# Reading a nanobody interface on phosphoribosyl-AMP cyclohydrolase

A threonine sits among the alanines of a helix in phosphoribosyl-AMP cyclohydrolase, offering a binder both a methyl group to cover and a hydroxyl to pair with. This enzyme is our target, and our binder is a 117-residue nanobody.

Target sequence: MSEITSELIEAAQQAWGNGIVRIAAAHTAGENYEQVAHDHVTTLYAYGLTPVLFKPTLAAEVQFRSTFDEALSYFVATNNACPEDKGFAIKGWTAVRFENVDILTEGTVGMAMGNYFFTTPEGDEVKVEYSFGYLLDDEGNVRINLHHSSMPYAP

Starting nanobody: QLQLVESGGGLVQAGGSLRLSCTASGSAGVMGWFRQGPGKEREFVALIYIDVGTTYYVDSVKGRFTISRDNAKNTLYLQMNSLKSEDTAVYYCAAKTTIKSLRFDYWGKGTRVTVSS

In silico complex, binder last:
């Protein structure tokens, strides 16, 4: 039985960020960005394996994305699962970098909290907060089972 | 009014290399290459975000093709290595003036690349 490590979690974060950039570039290119997003959620999230607790920043009406289709809708807005969605991942993000406050692990589960910074096509960064929960699946792959994302408080 | 002029197409043996150029008359937010093979629809090849330099490639050319830009000359390049017969196509330079454009707005007339066995 493998144990989850901070290194594995950091690799999963990098894969997540690279996936967002890839979805955005596929959309920019006129490629099948929905398929890229489908693969992103399939590979990196635990939908179909265990419940996933997902509250993304821009979700107001269907705040908690309990199903695969609801999560996919958030990223690319190509299905009708959540009509409020405009596609977070198709806003032209060119880079995502992570700054963990800390990563905590125990056995096959982990969690991380910090900021990620989304780079616009113009080179500006948008600072966002995350809390991630992770688990190792039976094949030893890191999967997200909790994801809460929000803007920093703005008085 | 953005104008795009491609050059560098030609006949090359499989396994060989070719470098395409595209000169732009003005600024763009995104530039890229598309291609259209015989009897096929035009397909995406590669793009570059001009301000940040981020690139993206269709899977079939990853590791073989490199997109780049000379900002001083407003010139886009496509370095094509390890060419295959399947790469035979007319190659088009394309541009978006801003990222928020829905489609590539400006297109060159294309340059023909033929890869022989």
């Amino acid at each position: 039985m493998s144990e989850i490590t901070s290194e594995l979690i950091e690799a999963a974060q990098q894969a997540w960020g690279n996936g967002i950039v890839r979805i955005a570039a596929a959309h920019t290119a006129g490629e099948n960005y929905e398929q890229v997003a489908h693969d992103h959620v399939t590979t990196l999230y635990a939908y179909g394996l265990t419940p996933v607790l997902f509250k993304p920043t821009l979700a107001a009406e269907v705040q908690f994305r309990s199903t695969f289709d609801e999560a996919l809708s958030y990223f690319v807005a190509t299905n009708n699962a959540c009509p409020e969605d405009k596609g977070f991942a198709i806003k032209g993000w060119t880079a995502v970098r992570f700054e963990n406050v800390d990563i905590l692990t125990e056995g096959t589960v982990g969690m991380a909290m910090g900021n990620y910074f989304f780079t616009t096509p113009e080179g500006d960064e948008v600072k966002v907060e995350y809390s991630f929960g992770y688990l190792l699946d039976d094949e030893g792959n890191v999967r997200i089972n909790l994801h809460h994302s929000s803007m920093p408080y703005a008085p | 009014q953005l104008q795009l002029v491609e050059s560098g197409g030609g006949l090359v043996q499989a396994g060989g290399s070719l470098r395409l150029s595209c000169t732009a008359s003005g600024s763009a937010g995104v530039m890229g290459w598309f291609r259209q093979g015989p009897g096929k629809e035009r397909e995406f090849v590669a793009l570059i975000y001009i301000d940040v330099g981020t690139t993206y490639y269709v899977d079939s050319v990853k590791g073989r093709f490199t997109i780049s830009r000379d900002n001083a000359k407003n010139t886009l390049y496509l370095q094509m290595n390890s060419l295959k017969s399947e790469d035979t196509a007319v190659y088009y330079c394309a541009a978006k003036t801003t990222i928020k454009s829905l489609r590539f707005d400006y297109w060159g007339k294309g340059t023909r690349v033929t890869v022989s066995s």

All structures and outcomes here are computed predictions about the interface, not measurements. Numbering runs sequentially along each chain, without an antibody scheme.

That threonine is target T28. The site also includes target R22 on the helix, T94 on a strand, and P121 and E122 in a loop. Each step makes substitutions in the parent, meaning the best nanobody so far, and is compared with it.

## Around target T28 and T94

Q: Which label fits L47W with Y49F: beneficial, detrimental, or neutral?

A: Strongly detrimental, by prediction. In the parent, binder L47 rests against target T28 and A29, while binder Y49 hydrogen-bonds to target T28 and touches T94. The variant cannot be placed reliably on the target. Added bulk or the missing hydroxyl could be responsible.

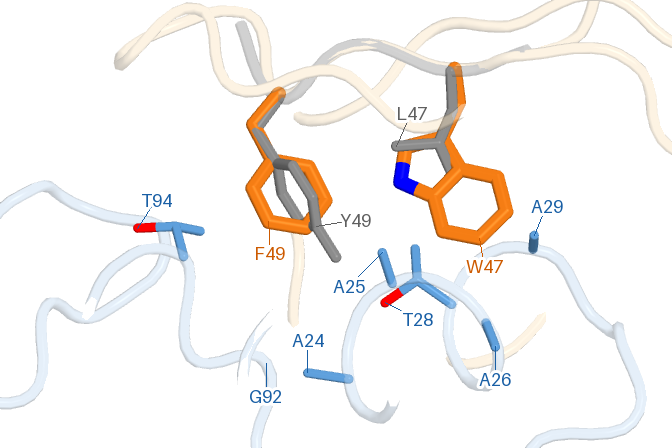
L47W and Y49F on the parent's pose near target T28, A29 and T94, with old side chains gray, new ones orange and target residues blue. These views use one predicted model apiece and draw its polar contacts as dashes; only those that persist from model to model count as bonds in the text.

Q: Can we order V52T without worrying about losing binding?

A: No, predicted binding drops sharply. Binder V52 lies against target T94, and with threonine no dependable complex emerges. The two side chains have nearly the same shape, which suggests that polarity is unwelcome here.

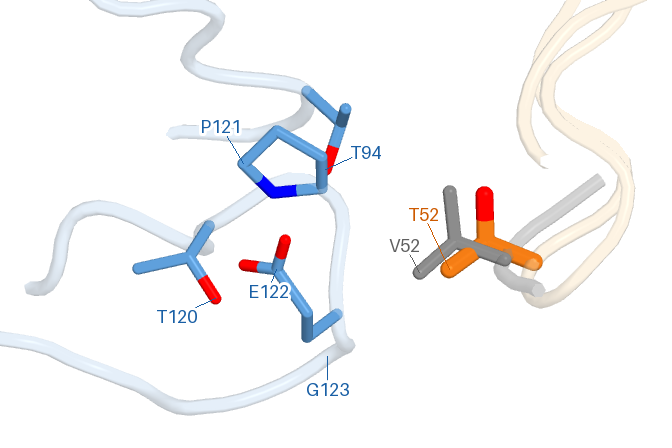
V52T on the parent's pose, near target T94 and T120 to G123.

Q: What happens to binding if we go with Y49H?

A: It is predicted to get much weaker, and the binding geometry becomes uncertain. Histidine can form hydrogen bonds, but it is shorter than tyrosine and may be unable to reach target T28 while also covering T94.

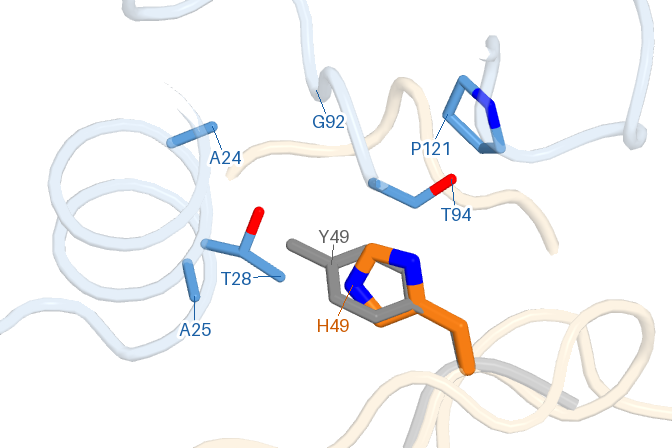
Y49H on the parent's pose, near target T28 and T94.

Q: Is Y49F with F104S a better binder, a worse binder, or equivalent?

A: A far worse binder, computationally, with no trustworthy placement. Binder position 49 loses the hydroxyl that bonds to target T28, and position 104 loses a ring that only grazes target T28 and A29. We cannot apportion the damage between them.

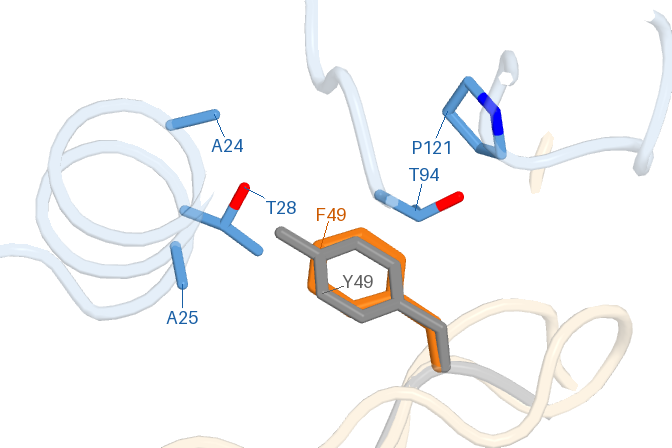
Y49F on the parent's pose, near target T28, T94 and P121.

## The helix face and the loop

Q: Would you call Y56F beneficial, detrimental, or neutral?

A: Detrimental, by a large predicted margin. Binder Y56 lies across target A25, A26 and A29, where phenylalanine might seem equally at home, yet the modelled complex becomes unreliable. The tyrosine shows no hydrogen bond to the target, so its contacts do not explain this.

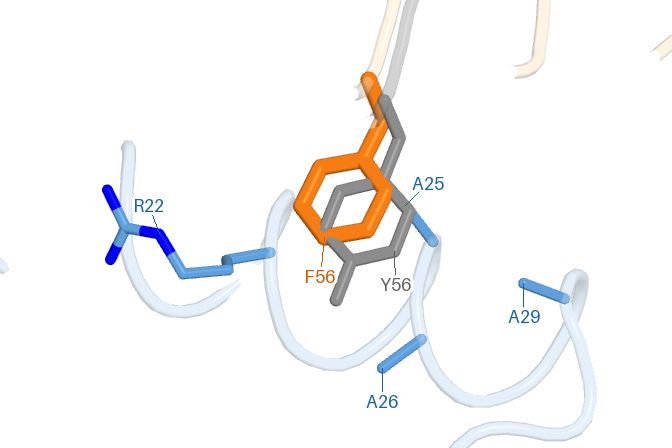
Y56F beside target R22, A25, A26 and A29.

Q: Can we take V52Y with I99R and expect to keep binding?

A: No, binding is expected to fall steeply. The parent sets binder V52 against target T94 and binder I99 against target P121, whereas the variant finds no convincing fit. Both substitutions put larger, more polar groups at nonpolar contacts, and either could be the cause.

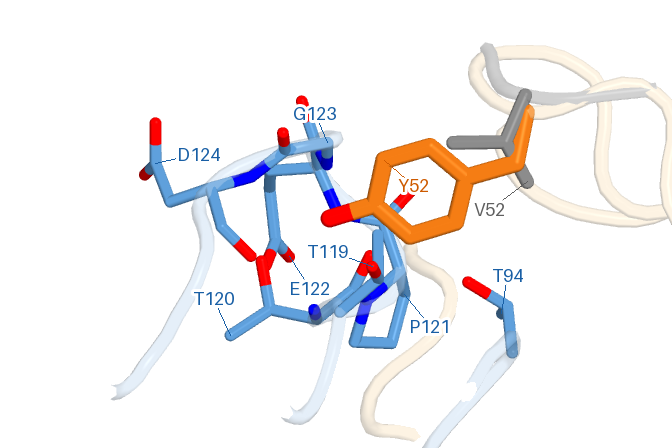
V52Y on the parent's pose, near target T94 and T119 to D124.

Q: What does D51K do to binding?

A: It improves greatly in the prediction, and this variant becomes the parent. Binder D51 only brushes target P121 and E122, whereas K51 settles against E122. No salt bridge appears, but exchanging a negative charge for a positive one beside a glutamate plausibly helps, as may the longer reach.

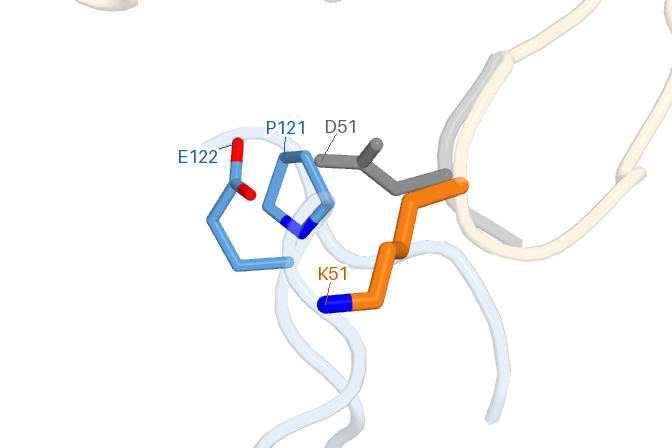
D51K beside target P121 and E122.

Q: How does V30S rate: better, worse, or equivalent?

A: Much worse in predicted binding. Binder V30 leans on target T28, and the serine variant has no well-defined position on the target. A smaller, polar side chain probably takes away nonpolar cover that the threonine needs.

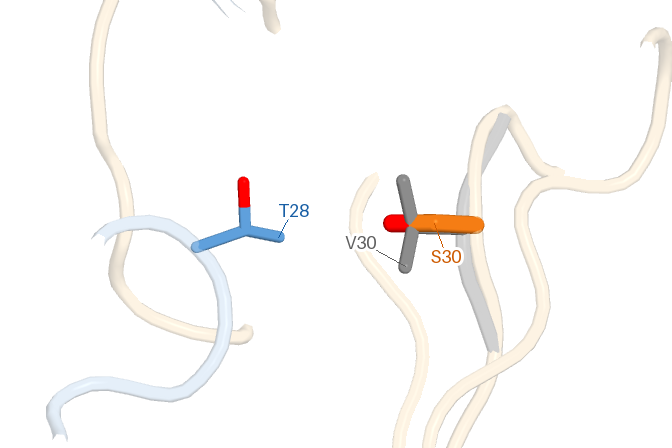
V30S on the parent's pose, beside target T28.

Q: Which label suits Y56R: beneficial, detrimental, or neutral?

A: Severely detrimental, as modelled. The tyrosine ring that covers target A25, A26 and A29 is gone, and no credible arrangement results. A flexible cation seems a poor match for alanines, especially with target R22 nearby, though Y56F shows that added charge is not the only way to lose here.

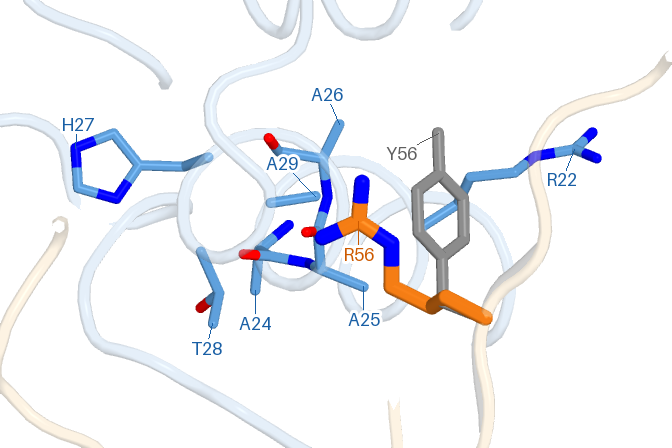
Y56R on the parent's pose, near target R22, A25, A26 and A29.

## Around target P121 and E122

Q: Can we order I99L with L102P without fear for binding?

A: Yes, binding is predicted to improve, and both substitutions join the parent. Binder I99, which by now only skims target E122, gives way to a leucine seated against target P121. Binder position 102 has no persistent target contact before or after, and binder K96 stops resting on target T28. A better fit to the target's proline ring is plausible, but L102P could also contribute by shaping the binder's loop.

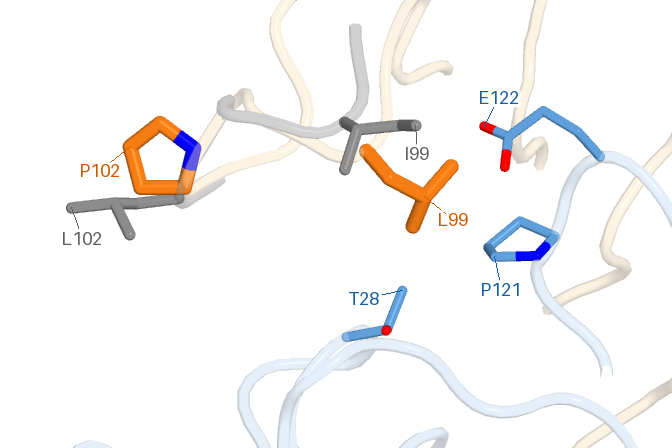
I99L and L102P with target T28, P121 and E122.

Q: What happens if we go with G29L?

A: Predicted binding improves, and we carry the leucine forward. Binder G29 has no lasting contact, while L29 reaches target P121 and E122, probably covering surface that glycine leaves open. Elsewhere, binder Y56 gains contact with target R22, and binder K96 returns to target T28.

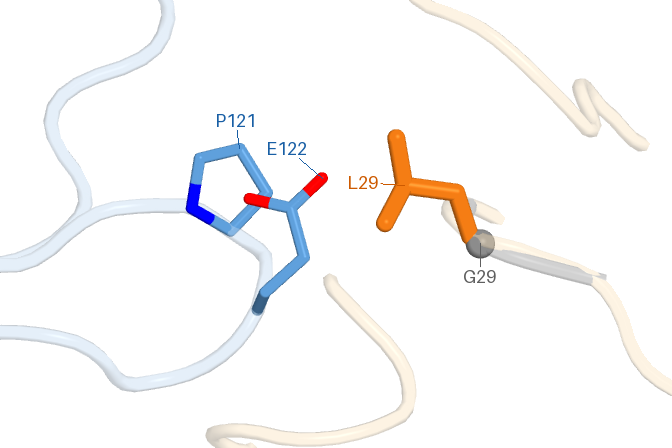
G29L beside target P121 and E122.

Q: Is L29G with Y49F better, worse, or equivalent?

A: A worse binder, by prediction. Glycine gives up the contacts with target P121 and E122. Binder F49 still touches target T28, T94 and P121, as the parent's tyrosine does, but cannot hydrogen-bond to T28. Undoing the previous step could account for the decline, so the hydroxyl's own value remains unclear.

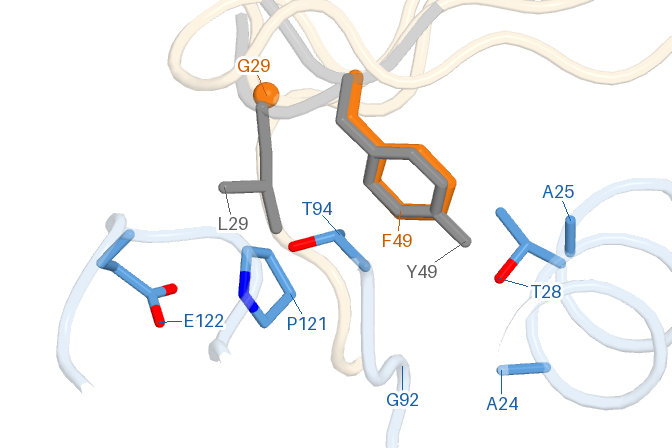
L29G and Y49F with target T28, T94, P121 and E122.

## Across helix, strand and loop

Q: What label do you give Y49D: beneficial, detrimental, or neutral?

A: Heavily detrimental in the calculation, which yields no reliable complex. A short carboxylate is unlikely to span target T28, T94 and P121 as tyrosine does, and it is costly to bury. Together with Y49H, this suggests a need for a large, mostly nonpolar ring.

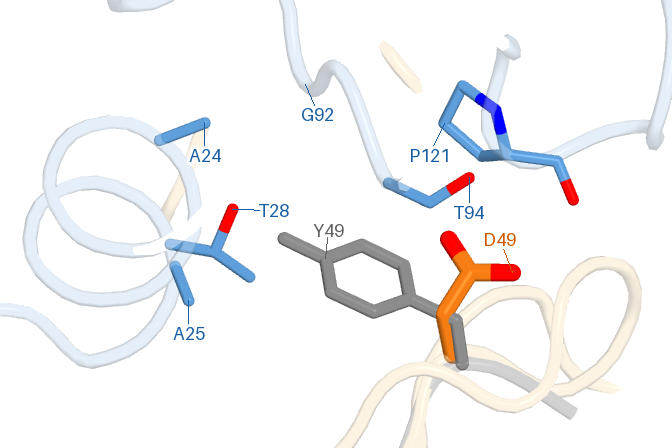
Y49D on the parent's pose, near target T28, T94 and P121.

Q: Can we order V52K and count on keeping binding?

A: No, computed binding drops a long way. Valine touches target T94, but lysine meets target G123 instead. Binder T54 loses its hydrogen bond to the target T94 backbone, binder L29 leaves target P121, and binder Y56 leaves target R22. New contacts from binder L99, P102 and F104 to target T28, H27 and A29, respectively, do not compensate. The long, charged side chain appears to shift the whole interface.

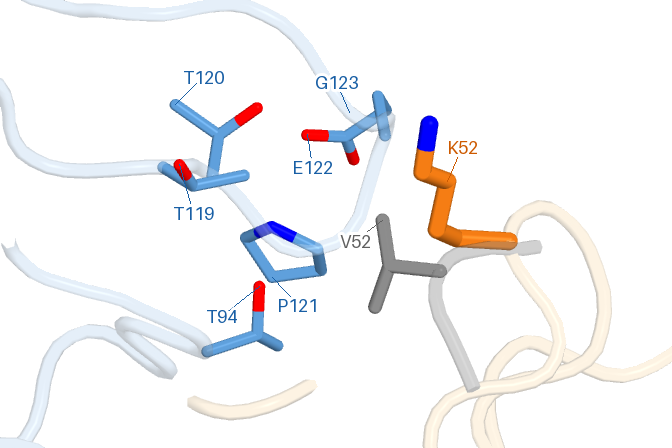
V52K near target T94, P121 and G123.

Q: What becomes of binding with F104L?

A: It is predicted to weaken. Binder F104 lightly touches target T28 and A29, and leucine just grazes T28. However, binder Y49 loses both its hydrogen bond and its packing with target T28, and binder D59 loses its salt bridge to target R22. The phenylalanine may support the binding surface indirectly.

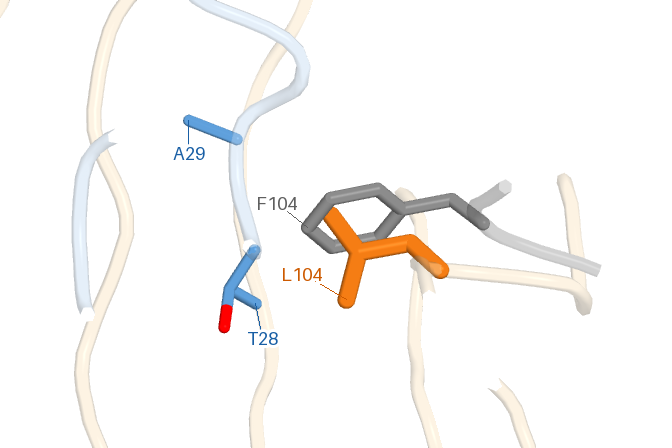
F104L near target T28 and A29.

Q: Does K51S give a better binder, a worse one, or an equivalent?

A: A worse one, as modelled. Serine still contacts target E122, but the salt bridge from binder D59 to target R22 disappears. Touching the glutamate seems insufficient, and lysine's advantage over both serine and aspartate suggests that positive charge or length matters.

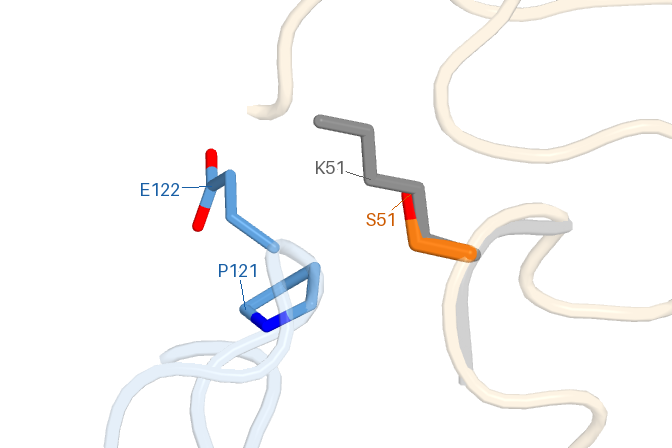
K51S beside target P121 and E122.

Q: Is Y56Q with L99F beneficial, detrimental, or neutral?

A: Predicted to be highly detrimental. In the parent, binder Y56 covers target R22, A25, A26 and A29, and binder L99 meets target P121. The variant's placement is too uncertain to read. Losing the tyrosine would fit the other results at 56, but bulk at 99 may also hurt.

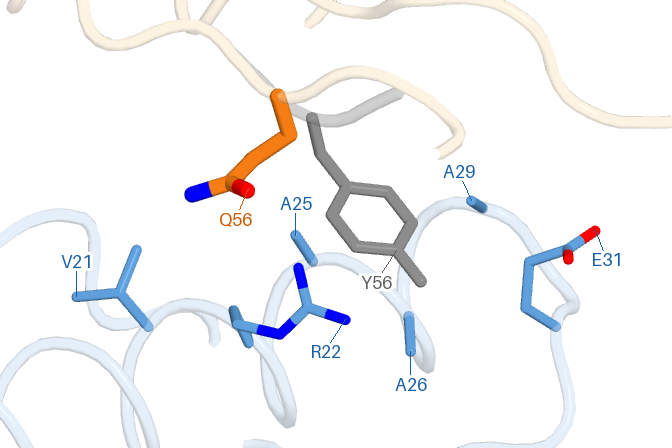
Y56Q near target R22, A25, A26 and A29.

Q: Can we order V52W without putting binding at risk?

A: No, expected binding falls drastically, and the model settles on no dependable orientation. Tryptophan is probably too large for valine's place against target T94. With threonine, lysine and tyrosine also appearing in poor variants, this position seems to need something both compact and nonpolar.

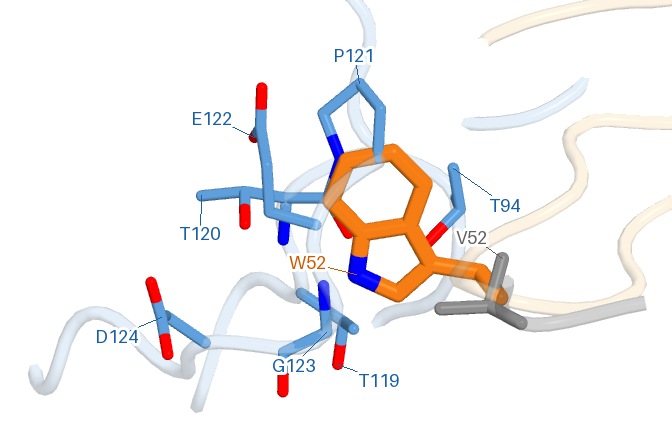
V52W on the parent's pose, near target T94 and T119 to D124.

## The whole interface

The best design of the series carries G29L, D51K, I99L and L102P. It is predicted to bind far better than the start, and its interface is modelled with confidence.

Final nanobody: QLQLVESGGGLVQAGGSLRLSCTASGSALVMGWFRQGPGKEREFVALIYIKVGTTYYVDSVKGRFTISRDNAKNTLYLQMNSLKSEDTAVYYCAAKTTLKSPRFDYWGKGTRVTVSS

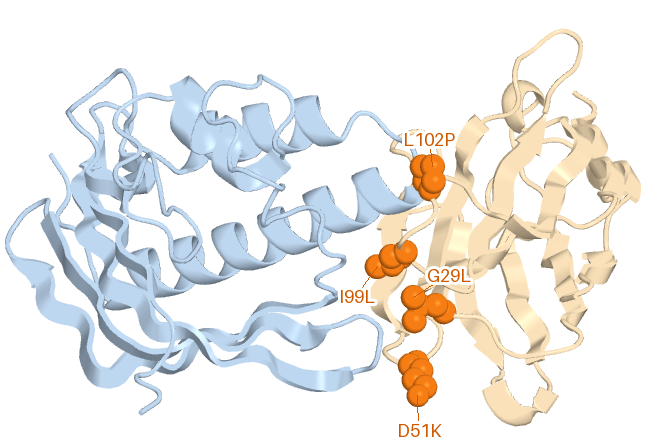
The final complex, with the target pale blue, the binder pale orange and side chains that differ from the start as orange spheres.

What does this target want? Along its helix, the predictions favor nonpolar cover with a few polar anchors. Binder V30, L47, Y49 and K96 surround target T28, with Y49 supplying a hydrogen bond. Binder Y56 covers the alanines, binder F44 meets target A29 and E31, and binder D59 pairs with target R22, although F44, D59 and K96 are never varied.

At target T94, the favored design keeps a compact valine at binder 52, beside the hydrogen bond from binder T54 to the target backbone. At target P121 and E122, the predictions favor lysine at binder 51 and leucines at 29 and 99, the latter tested only together with P102.

They disfavor polar or bulky replacements at binder 52, serine at 30, aspartate or serine at 51, and the replacements tried for either interface tyrosine. They also favor keeping binder F104, however slight its direct contact with the target.